The target is the DUF3861 domain-containing protein from Granulicella sp. WH15.

Target sequence: MNAYRYRITVEALEGEQTSTGLGHPLQFEVQNHDDLFEIAARTKDKQILSPDDSAALIIGLKLFAEVALQNRKHPLFEPILLPIREFIQRLKALGGPNSNS

Starting minibinder: GEEELKKELVKAMNKFVKSDFDKKDMKEVMKVLDALLKAIKESDEEMSEKEEELYDYMAYILVRMELADWEKFTESDKKEFLKTIKKIFKLIQ

Predicted complex (target, then binder):
Amino acid sequence: MNAYRYRITVEALEGEQTSTGLGHPLQFEVQNHDDLFEIAARTKDKQILSPDDSAALIIGLKLFAEVALQNRKHPLFEPILLPIREFIQRLKALGGPNSNS
Amino acid sequence: GEEELKKELVKAMNKFVKSDFDKKDMKEVMKVLDALLKAIKESDEEMSEKEEELYDYMAYILVRMELADWEKFTESDKKEFLKTIKKIFKLIQ
């Protein structure tokens, strides 16, 4: 399998949070069919959203969609597969046409 | 109808594989998948277990193809497509 493998880390920033156990990031590993760094960079370059919102959107979408696809038989995920496709189509349309020439 | 779209789907999927996953052929597969899924969903006929399984695999691969990077259909995408169409072809026959 030639899937890309990633470690996702969520680290709370100081000053914005009250918490016991400060400094413990949430970490988990995922696989994805795509180079997430390349796609995030291209989404940011289109300047449809702020850089942070662009990264959050595309990373969130890729992670969520992969979970949904891998669990598509579960009643929670089965009805949302085609809606996920519709969202992706609309997202692609917002950036205008991708030019190859 | 549905039977004509199934034949068209098999032809489009085989062409896509033969062309080494060319972008134009990818778009054609997605178009036929979309049309067939709509035709099945709009039918008043109750789906058999075999038809439900076919619908599931078609929806799955269509979403995965839409999610694929615009610039490249990766080796993981190709492997998953080849695995999935074996199931789709068995269910259409």
């Amino acid at each position: 399998m030639n899937a890309y493998r990633y470690r996702i880390t969520v680290e709370a920033l100081e000053g914005e949070q009250t918490s016991t156990g400060l400094g413990h990031p949430l970490q988990f590993e995922v696989q994805n069919h795509d180079d997430l760094f390349e796609i995030a960079a291209r989404t940011k370059d289109k300047q449809i959203l702020s850089p942070d919102d662009s990264a959050a959107l595309i990373i969130g979408l890729k992670l969520f969609a992969e979970v949904a696809l891998q669990n598509r038989k579960h009643p929670l995920f089965e009805p949302i597969l085609l809606p996920i496709r519709e969202f992706i189509q609309r997202l692609k349309a917002l950036g205008g046409p991708n030019s190859n020439s | 109808g549905e039977e004509e779209l199934k034949k068209e789907l098999v032809k489009a999927m085989n062409k896509f594989v033969k062309s080494d996953f060319d972008k134009k052929d990818m778009k054609e597969v997605m178009k036929v998948l979309d049309a067939l899924l709509k035709a099945i969903k709009e039918s008043d006929e109750e789906m058999s277990e075999k038809e439900e399984e076919l619908y599931d695999y078609m929806a799955y691969i269509l979403v995965r193809m839409e999610l694929a990077d615009w610039e490249k259909f990766t080796e993981s995408d190709k492997k998953e497509f080849l695995k999935t169409i074996k199931k789709i072809f068995k269910l259409i026959q």

Every structure and binding effect described here is computed, and none has been measured.

The first trial is E71I, which likely ties on binding against the incumbent, here the starting design. The binder's loop residue Glu71 only grazes target Arg42 and Asn100, whereas isoleucine settles against target Glu38, Ile39 and Arg42. Meanwhile, binder Leu67 loses its backbone hydrogen bond to target Lys62, so gains and losses may cancel. The edit is not kept.

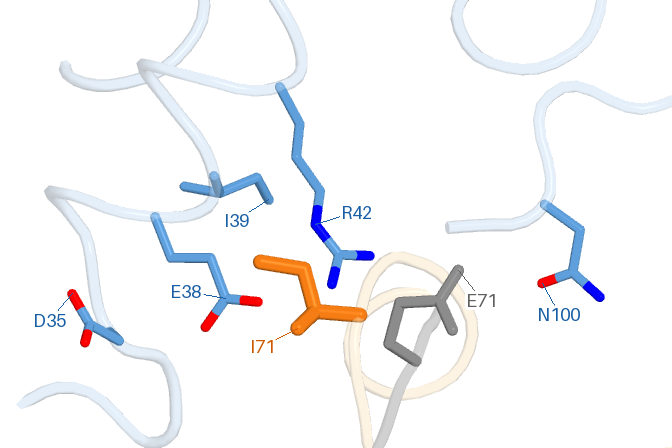
E71I near target Glu38, Ile39 and Arg42, with the old side chain gray, the new one orange and target residues blue. Throughout, dashed lines are the polar contacts of just the one model drawn; the text follows the consensus of the predictions, so the two can differ.

Trial 2 pairs Y60N with E80D, and the variant is predicted to be a worse binder than the incumbent. In the binder's third helix, Tyr60 lies against target Leu69 and Arg72, but the small, polar asparagine reaches only Arg72. Binder position 80, in the fourth helix, hardly meets the target with either acid. Hydrogen bonds to target His33 and Ala3 also disappear elsewhere. Losing the aromatic cover over Leu69 is a plausible cause, though the edits are not tested separately. Both are dropped.

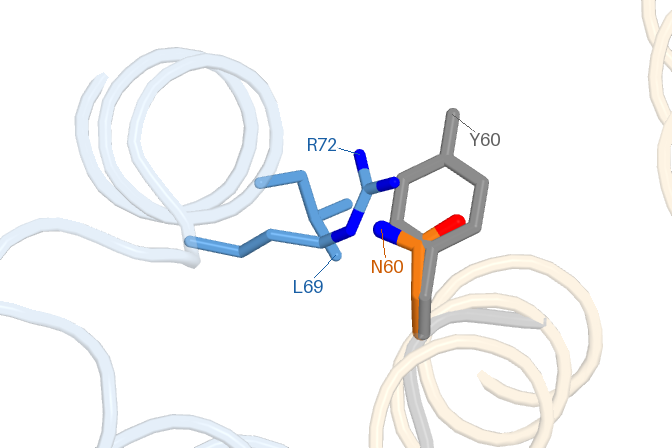
Y60N beside target Leu69 and Arg72.

Trial 3 is D77N, and predicted affinity goes up. Asp77, in the binder's fourth helix, touches and hydrogen bonds to target His33, but its negative charge sits close to target Asp34. Asparagine is about the same size, is neutral, and hydrogen bonds to that aspartate. The likely benefit is that a repulsion becomes an attraction. Nearby, binder Asp69, Thr74 and Ser76 gain contacts with target Asp34, Tyr4 and His33, respectively. This variant becomes the incumbent.

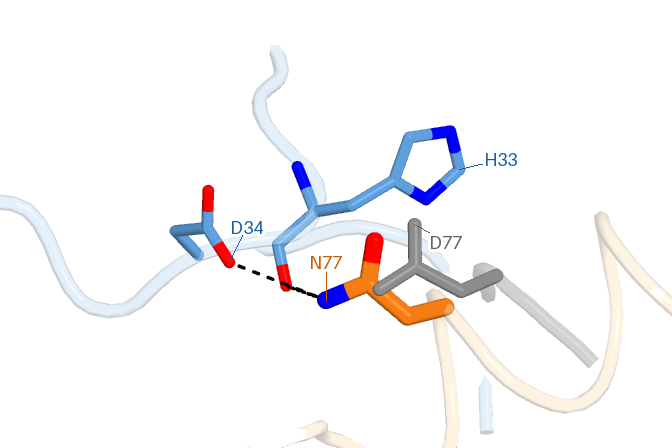
D77N beside target His33 and Asp34.

In trial 4, the N77Q variant's affinity probably sinks below the incumbent's. Glutamine retains the hydrogen bond to target Asp34 and also leans on target His33. However, binder Asp69 loses its packing against Asp34, and binder Ser76 its backbone hydrogen bond to His33. The extra methylene may push these neighbours out of place, which suggests that length matters here as well as charge. Asn77 stays.

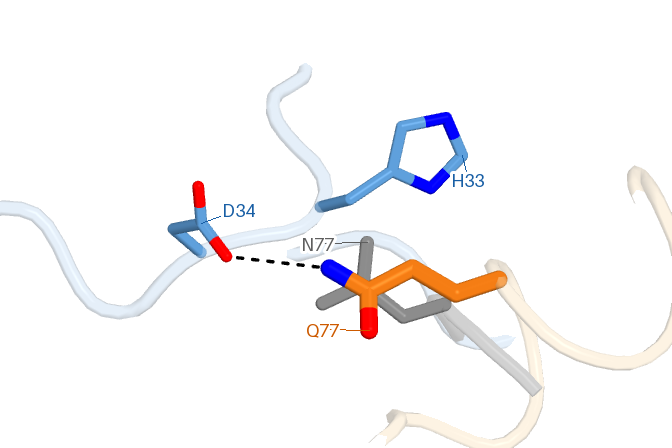
N77Q beside target His33 and Asp34.

Trial 5 combines A68V and K72E, and likely loses on binding against the incumbent. Both sit in the binder loop between the third and fourth helices. Lys72 forms salt bridges with target Asp35 and Glu38, while glutamate finds no lasting partner, as one would expect of an acid facing an acidic patch. Position 68 only brushes the target as either alanine or valine. The charge reversal is the easier explanation, but valine could contribute, and binder Asp69 also lets go of target Asp34. Neither edit is kept.

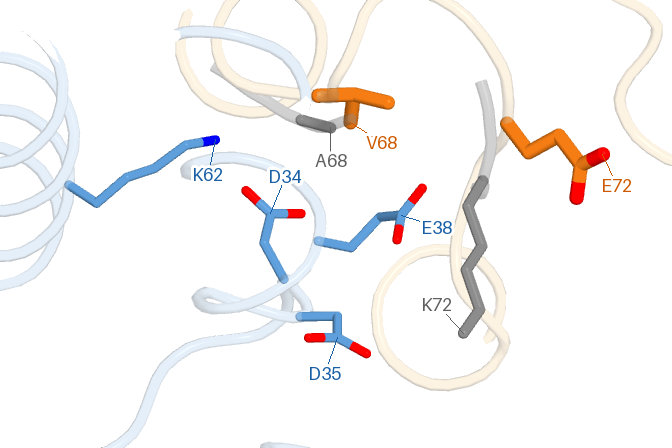
A68V and K72E with target Asp34, Asp35, Glu38 and Lys62.

Trial 6, E71W, gives a worse predicted binder than the incumbent. Where the loop glutamate rests on target Arg42 alone, tryptophan spreads across target Asp35, Glu38, Ile39 and Arg42. Its neighbour, binder Asp69, loses both its backbone hydrogen bond and its packing with target Asp34. A bulky ring on this mostly charged surface may disturb the loop more than the added contact is worth. Glu71 stays.

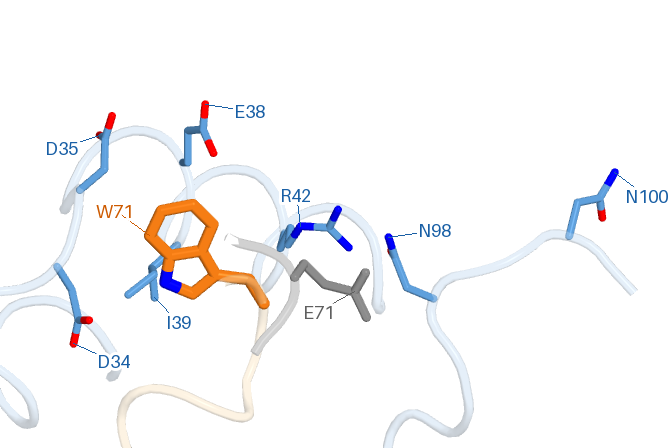
E71W among target Asp34, Asp35, Glu38, Ile39 and Arg42.

Trial 7 is L67D, and predicted affinity stays about the same. Leu67, at the end of the binder's third helix, nestles against target Lys62, Ala65 and Ile88. Aspartate keeps the Ile88 contact and the backbone hydrogen bond to Lys62, and adds a salt bridge to that lysine. It also gives up Ala65 and brings its charge near target Asp34 and Glu66. The new pairing may roughly offset those costs. The incumbent keeps leucine.

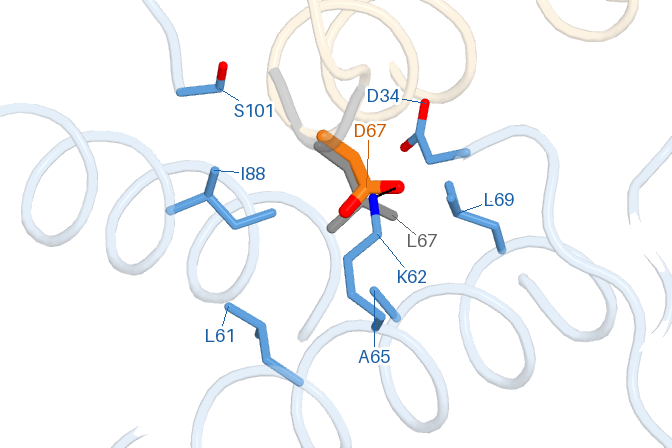
L67D with target Asp34, Lys62, Ala65 and Ile88.

Trial 8 makes E66Q and L67K together, and affinity probably sinks far below the incumbent's. Before the edits, binder Glu66 in the third helix forms salt bridges with target Arg85 and Lys92, and Leu67 sits against target Lys62, Ala65 and Ile88. The variant cannot be placed reliably on the target, so there are no new contacts to interpret. Removing an acid and adding a base beside these positive target residues could be repulsive, but that is only an inference about the pair. It is discarded.

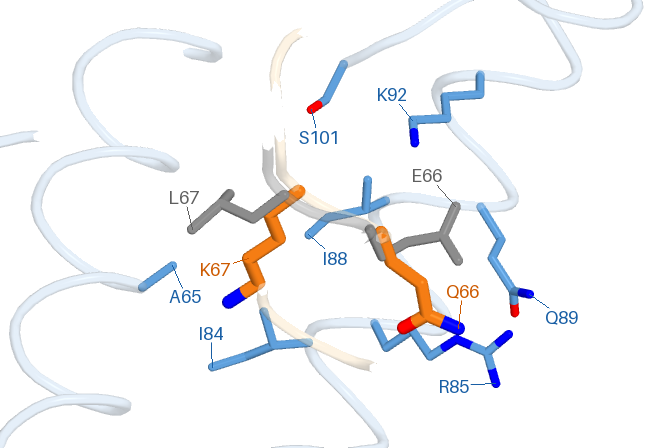
E66Q and L67K laid onto the earlier design's pose, with target Ala65, Arg85, Ile88, Gln89 and Lys92.

Trial 9 pairs A59L with E66Q, and likely wins on binding against the incumbent. Ala59, in the binder's third helix, has no stable target contact in the incumbent. Leucine reaches target Leu81 and Leu82, a natural match of nonpolar side chains. Binder Gln66 gives up the glutamate's salt bridges but hydrogen bonds to target Arg85. It still lies along target Arg85, Ile88 and Gln89, and keeps the backbone hydrogen bond to target Lys92. The added hydrophobic contact may drive the gain, although neither edit is tested alone. Both join Asn77 in the new incumbent.

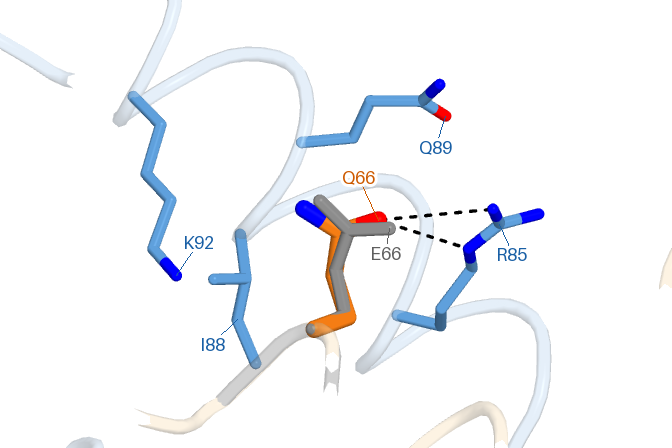
E66Q with target Arg85, Ile88, Gln89 and Lys92.

Trial 10, W70D, is predicted to give about as good a binder as the incumbent. The binder's loop tryptophan rests against target Lys92, and aspartate keeps that contact while adding a salt bridge. Elsewhere, binder Lys72 loses its salt bridge to target Glu38, and binder Asn77 its hydrogen bond to the backbone of target His33. It looks like an even trade, and Trp70 stays.

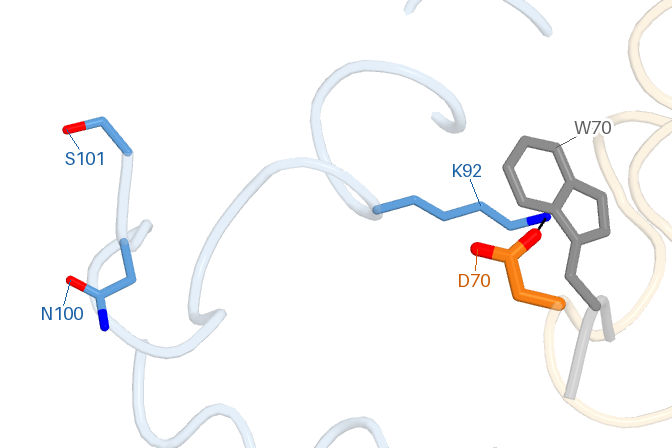
W70D near target Lys92, Asn100 and Ser101.

Trial 11 combines W70D and E71I, and predicted affinity goes down sharply. Binder Asp70 forms a salt bridge with target Lys92 but lacks the tryptophan's packing there. Binder Ile71 keeps target Arg42 and loses target Ser101. In the third helix, binder Val63 and Arg64 come away from target Arg85 and Leu69, respectively. Each edit has tied alone, though E71I did so on an earlier design. Changing adjacent loop residues together may unsettle the interface, but the contacts do not fully explain so large a drop. The pair is rejected.

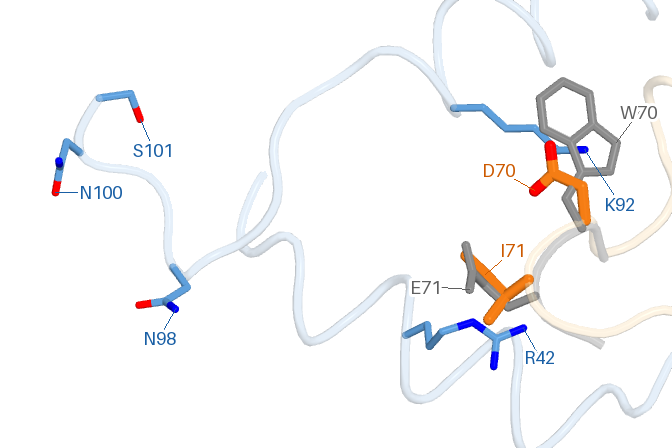
W70D and E71I with target Arg42, Lys92, Asn100 and Ser101.

With M58L and E71I in trial 12, affinity probably stays level with the incumbent's. Binder position 58, in the third helix, makes no persistent target contact as methionine or leucine. Ile71 again holds on to target Arg42, while binder Arg64 loses target Leu69 and binder Lys72 loses its salt bridge to target Glu38. The same losses occur in trial 11, so they seem insufficient by themselves to explain that result. Neither edit is carried forward.

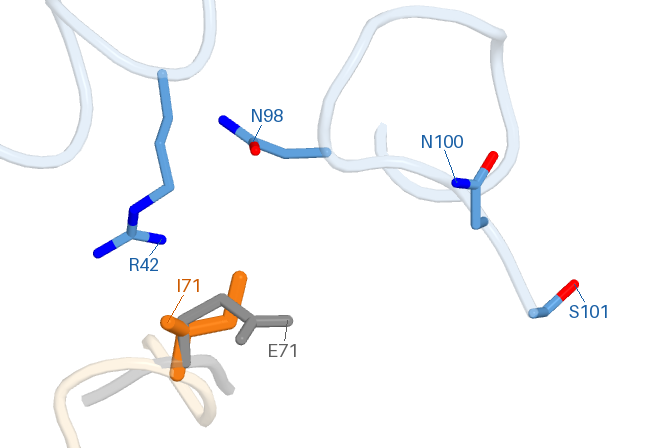
E71I near target Arg42, Asn98, Asn100 and Ser101.

Trial 13 returns to L67D, now alongside Leu59 and Gln66, and it likely loses heavily on binding against the incumbent. The binder shifts on the target. Asp67 leaves the leucine's place against target Ala65 and Ile88, touches target Ile39 and pairs with target Lys62 and Lys92, with the like charge of target Asp34 nearby. Binder Arg64 loses its salt bridge to target Glu66, and binder Gln66 its hydrogen bond to target Arg85. The new salt bridges apparently come at the expense of the helix's fit. An edit tolerated in one background can be costly in another. Leu67 stays.

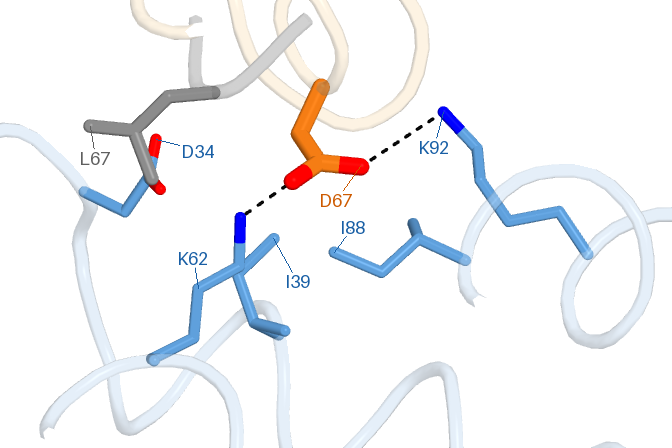
L67D with target Asp34, Ile39, Lys62, Ile88 and Lys92, the old binder laid onto the new pose.

Trial 14 joins L67D with E71I, and the variant is modelled as a far worse binder than the incumbent. The binder moves again, with Asp67 exchanging the leucine's contacts for target Ile39 and salt bridges to target Lys62 and Lys92. Binder position 71 goes from target Arg42 and Ser101 to target Asp34 and Glu38, poor company for isoleucine. Binder Arg64 loses target Glu66 and Leu69. Since L67D alone produces a large predicted loss, the simplest reading is that Ile71 fails to rescue it. Both are dropped.

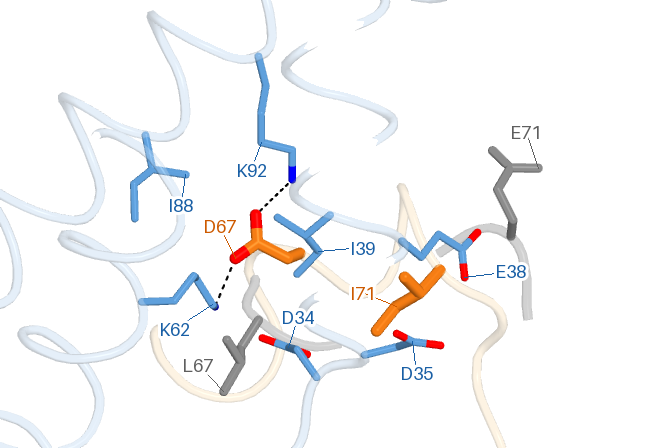
L67D and E71I with target Asp34, Glu38, Ile39, Lys62 and Lys92, the old binder laid onto the new pose.

Trial 15 is E42A, and predicted affinity is essentially unchanged. This position in the binder's second helix has no stable contact with the target before or after, so removing its charge presumably matters little. Elsewhere, binder Asn77 gains packing with target His33 and binder Val63 loses target Arg85. The edit is not kept.

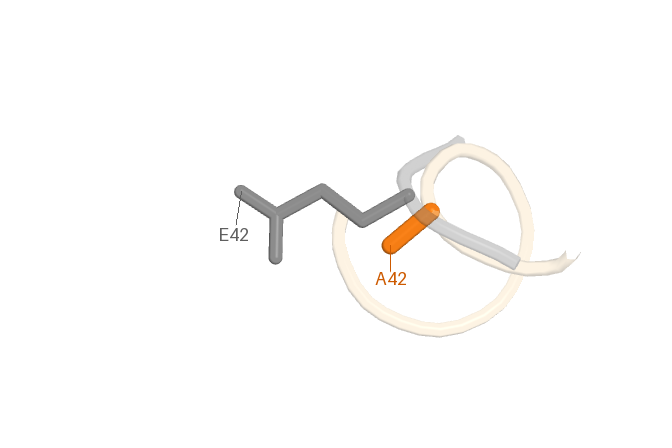
E42A, with no target residue close enough to draw.

In trial 16, the N14K variant's affinity probably stays level with the incumbent's. Neither asparagine nor lysine engages the target from this spot in the binder's first helix, and the other contacts are unchanged. The added charge seems too remote to matter, and Asn14 stays.

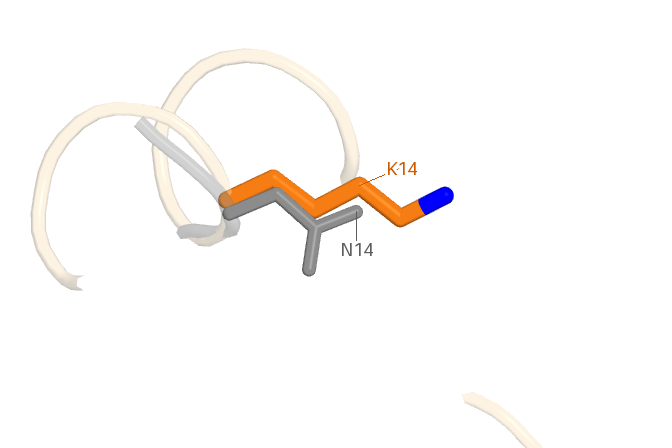
N14K, with no target residue near enough to show.

Trial 17 combines E42A and W70D, and likely ties on binding against the incumbent. Binder position 42 remains out of contact. In place of the tryptophan's simple contact with target Lys92, Asp70 touches target Lys92 and Asn100 and forms a salt bridge with the lysine. As in trial 10, binder Lys72 loses its salt bridge to target Glu38 and binder Asn77 its hydrogen bond to target His33, which may cancel the gain. Neither edit is adopted.

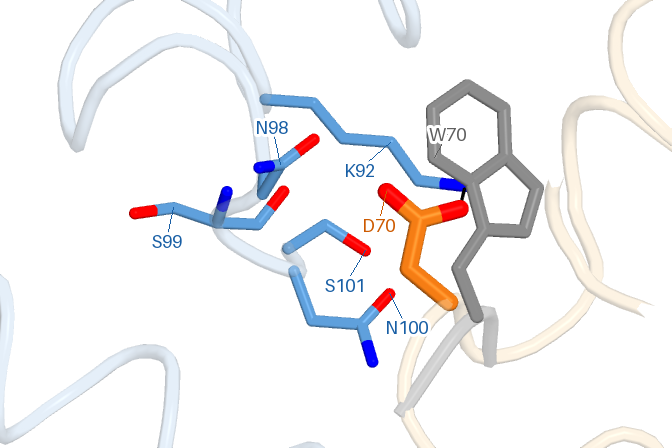
W70D near target Lys92, Asn98, Ser99, Asn100 and Ser101.

The best design overall is the one from trial 9, carrying A59L, E66Q and D77N. It is predicted to bind far better than the start, and its interface is modelled with confidence.

Final sequence: GEEELKKELVKAMNKFVKSDFDKKDMKEVMKVLDALLKAIKESDEEMSEKEEELYDYMLYILVRMQLADWEKFTESNKKEFLKTIKKIFKLIQ

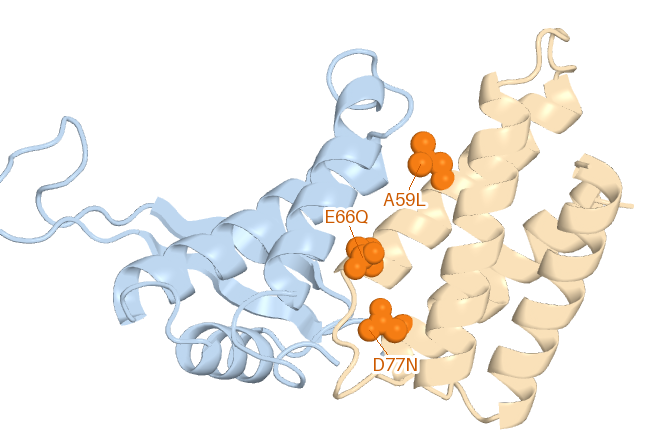
The final complex, with the target pale blue, the binder pale orange and the side chains changed by A59L, E66Q and D77N as orange spheres.

For this target, the predictions favor a third helix that lays nonpolar side chains along the target's helices. Binder Leu59 meets target Leu81 and Leu82, Tyr60 covers target Leu69 and Arg72, Val63 touches target Leu69 and Leu81, and Leu67 sits against target Ala65 and Ile88. Polar partners border that strip: binder Arg64 pairs with target Glu66, while binder Asp34 and Gln66 engage target Arg85. The support for Leu59 and Gln66 applies to them as a pair.

At the target's acidic patch, the clearest preference is a short, neutral amide at binder position 77 facing target Asp34, with asparagine favored over both aspartate and glutamine. The favored binder loop keeps a positive Lys72 by target Glu38 and a negative Asp69 by target Arg42.

The predictions argue against a charge at binder position 67, where aspartate at best ties, against tryptophan at 71, and against making W70D and E71I together. Shrinking Tyr60 and reversing the charge of Lys72 also look unfavorable, though each is seen only with a second edit. The edits away from the interface, at binder positions 14, 42 and 58, bring no predicted gain.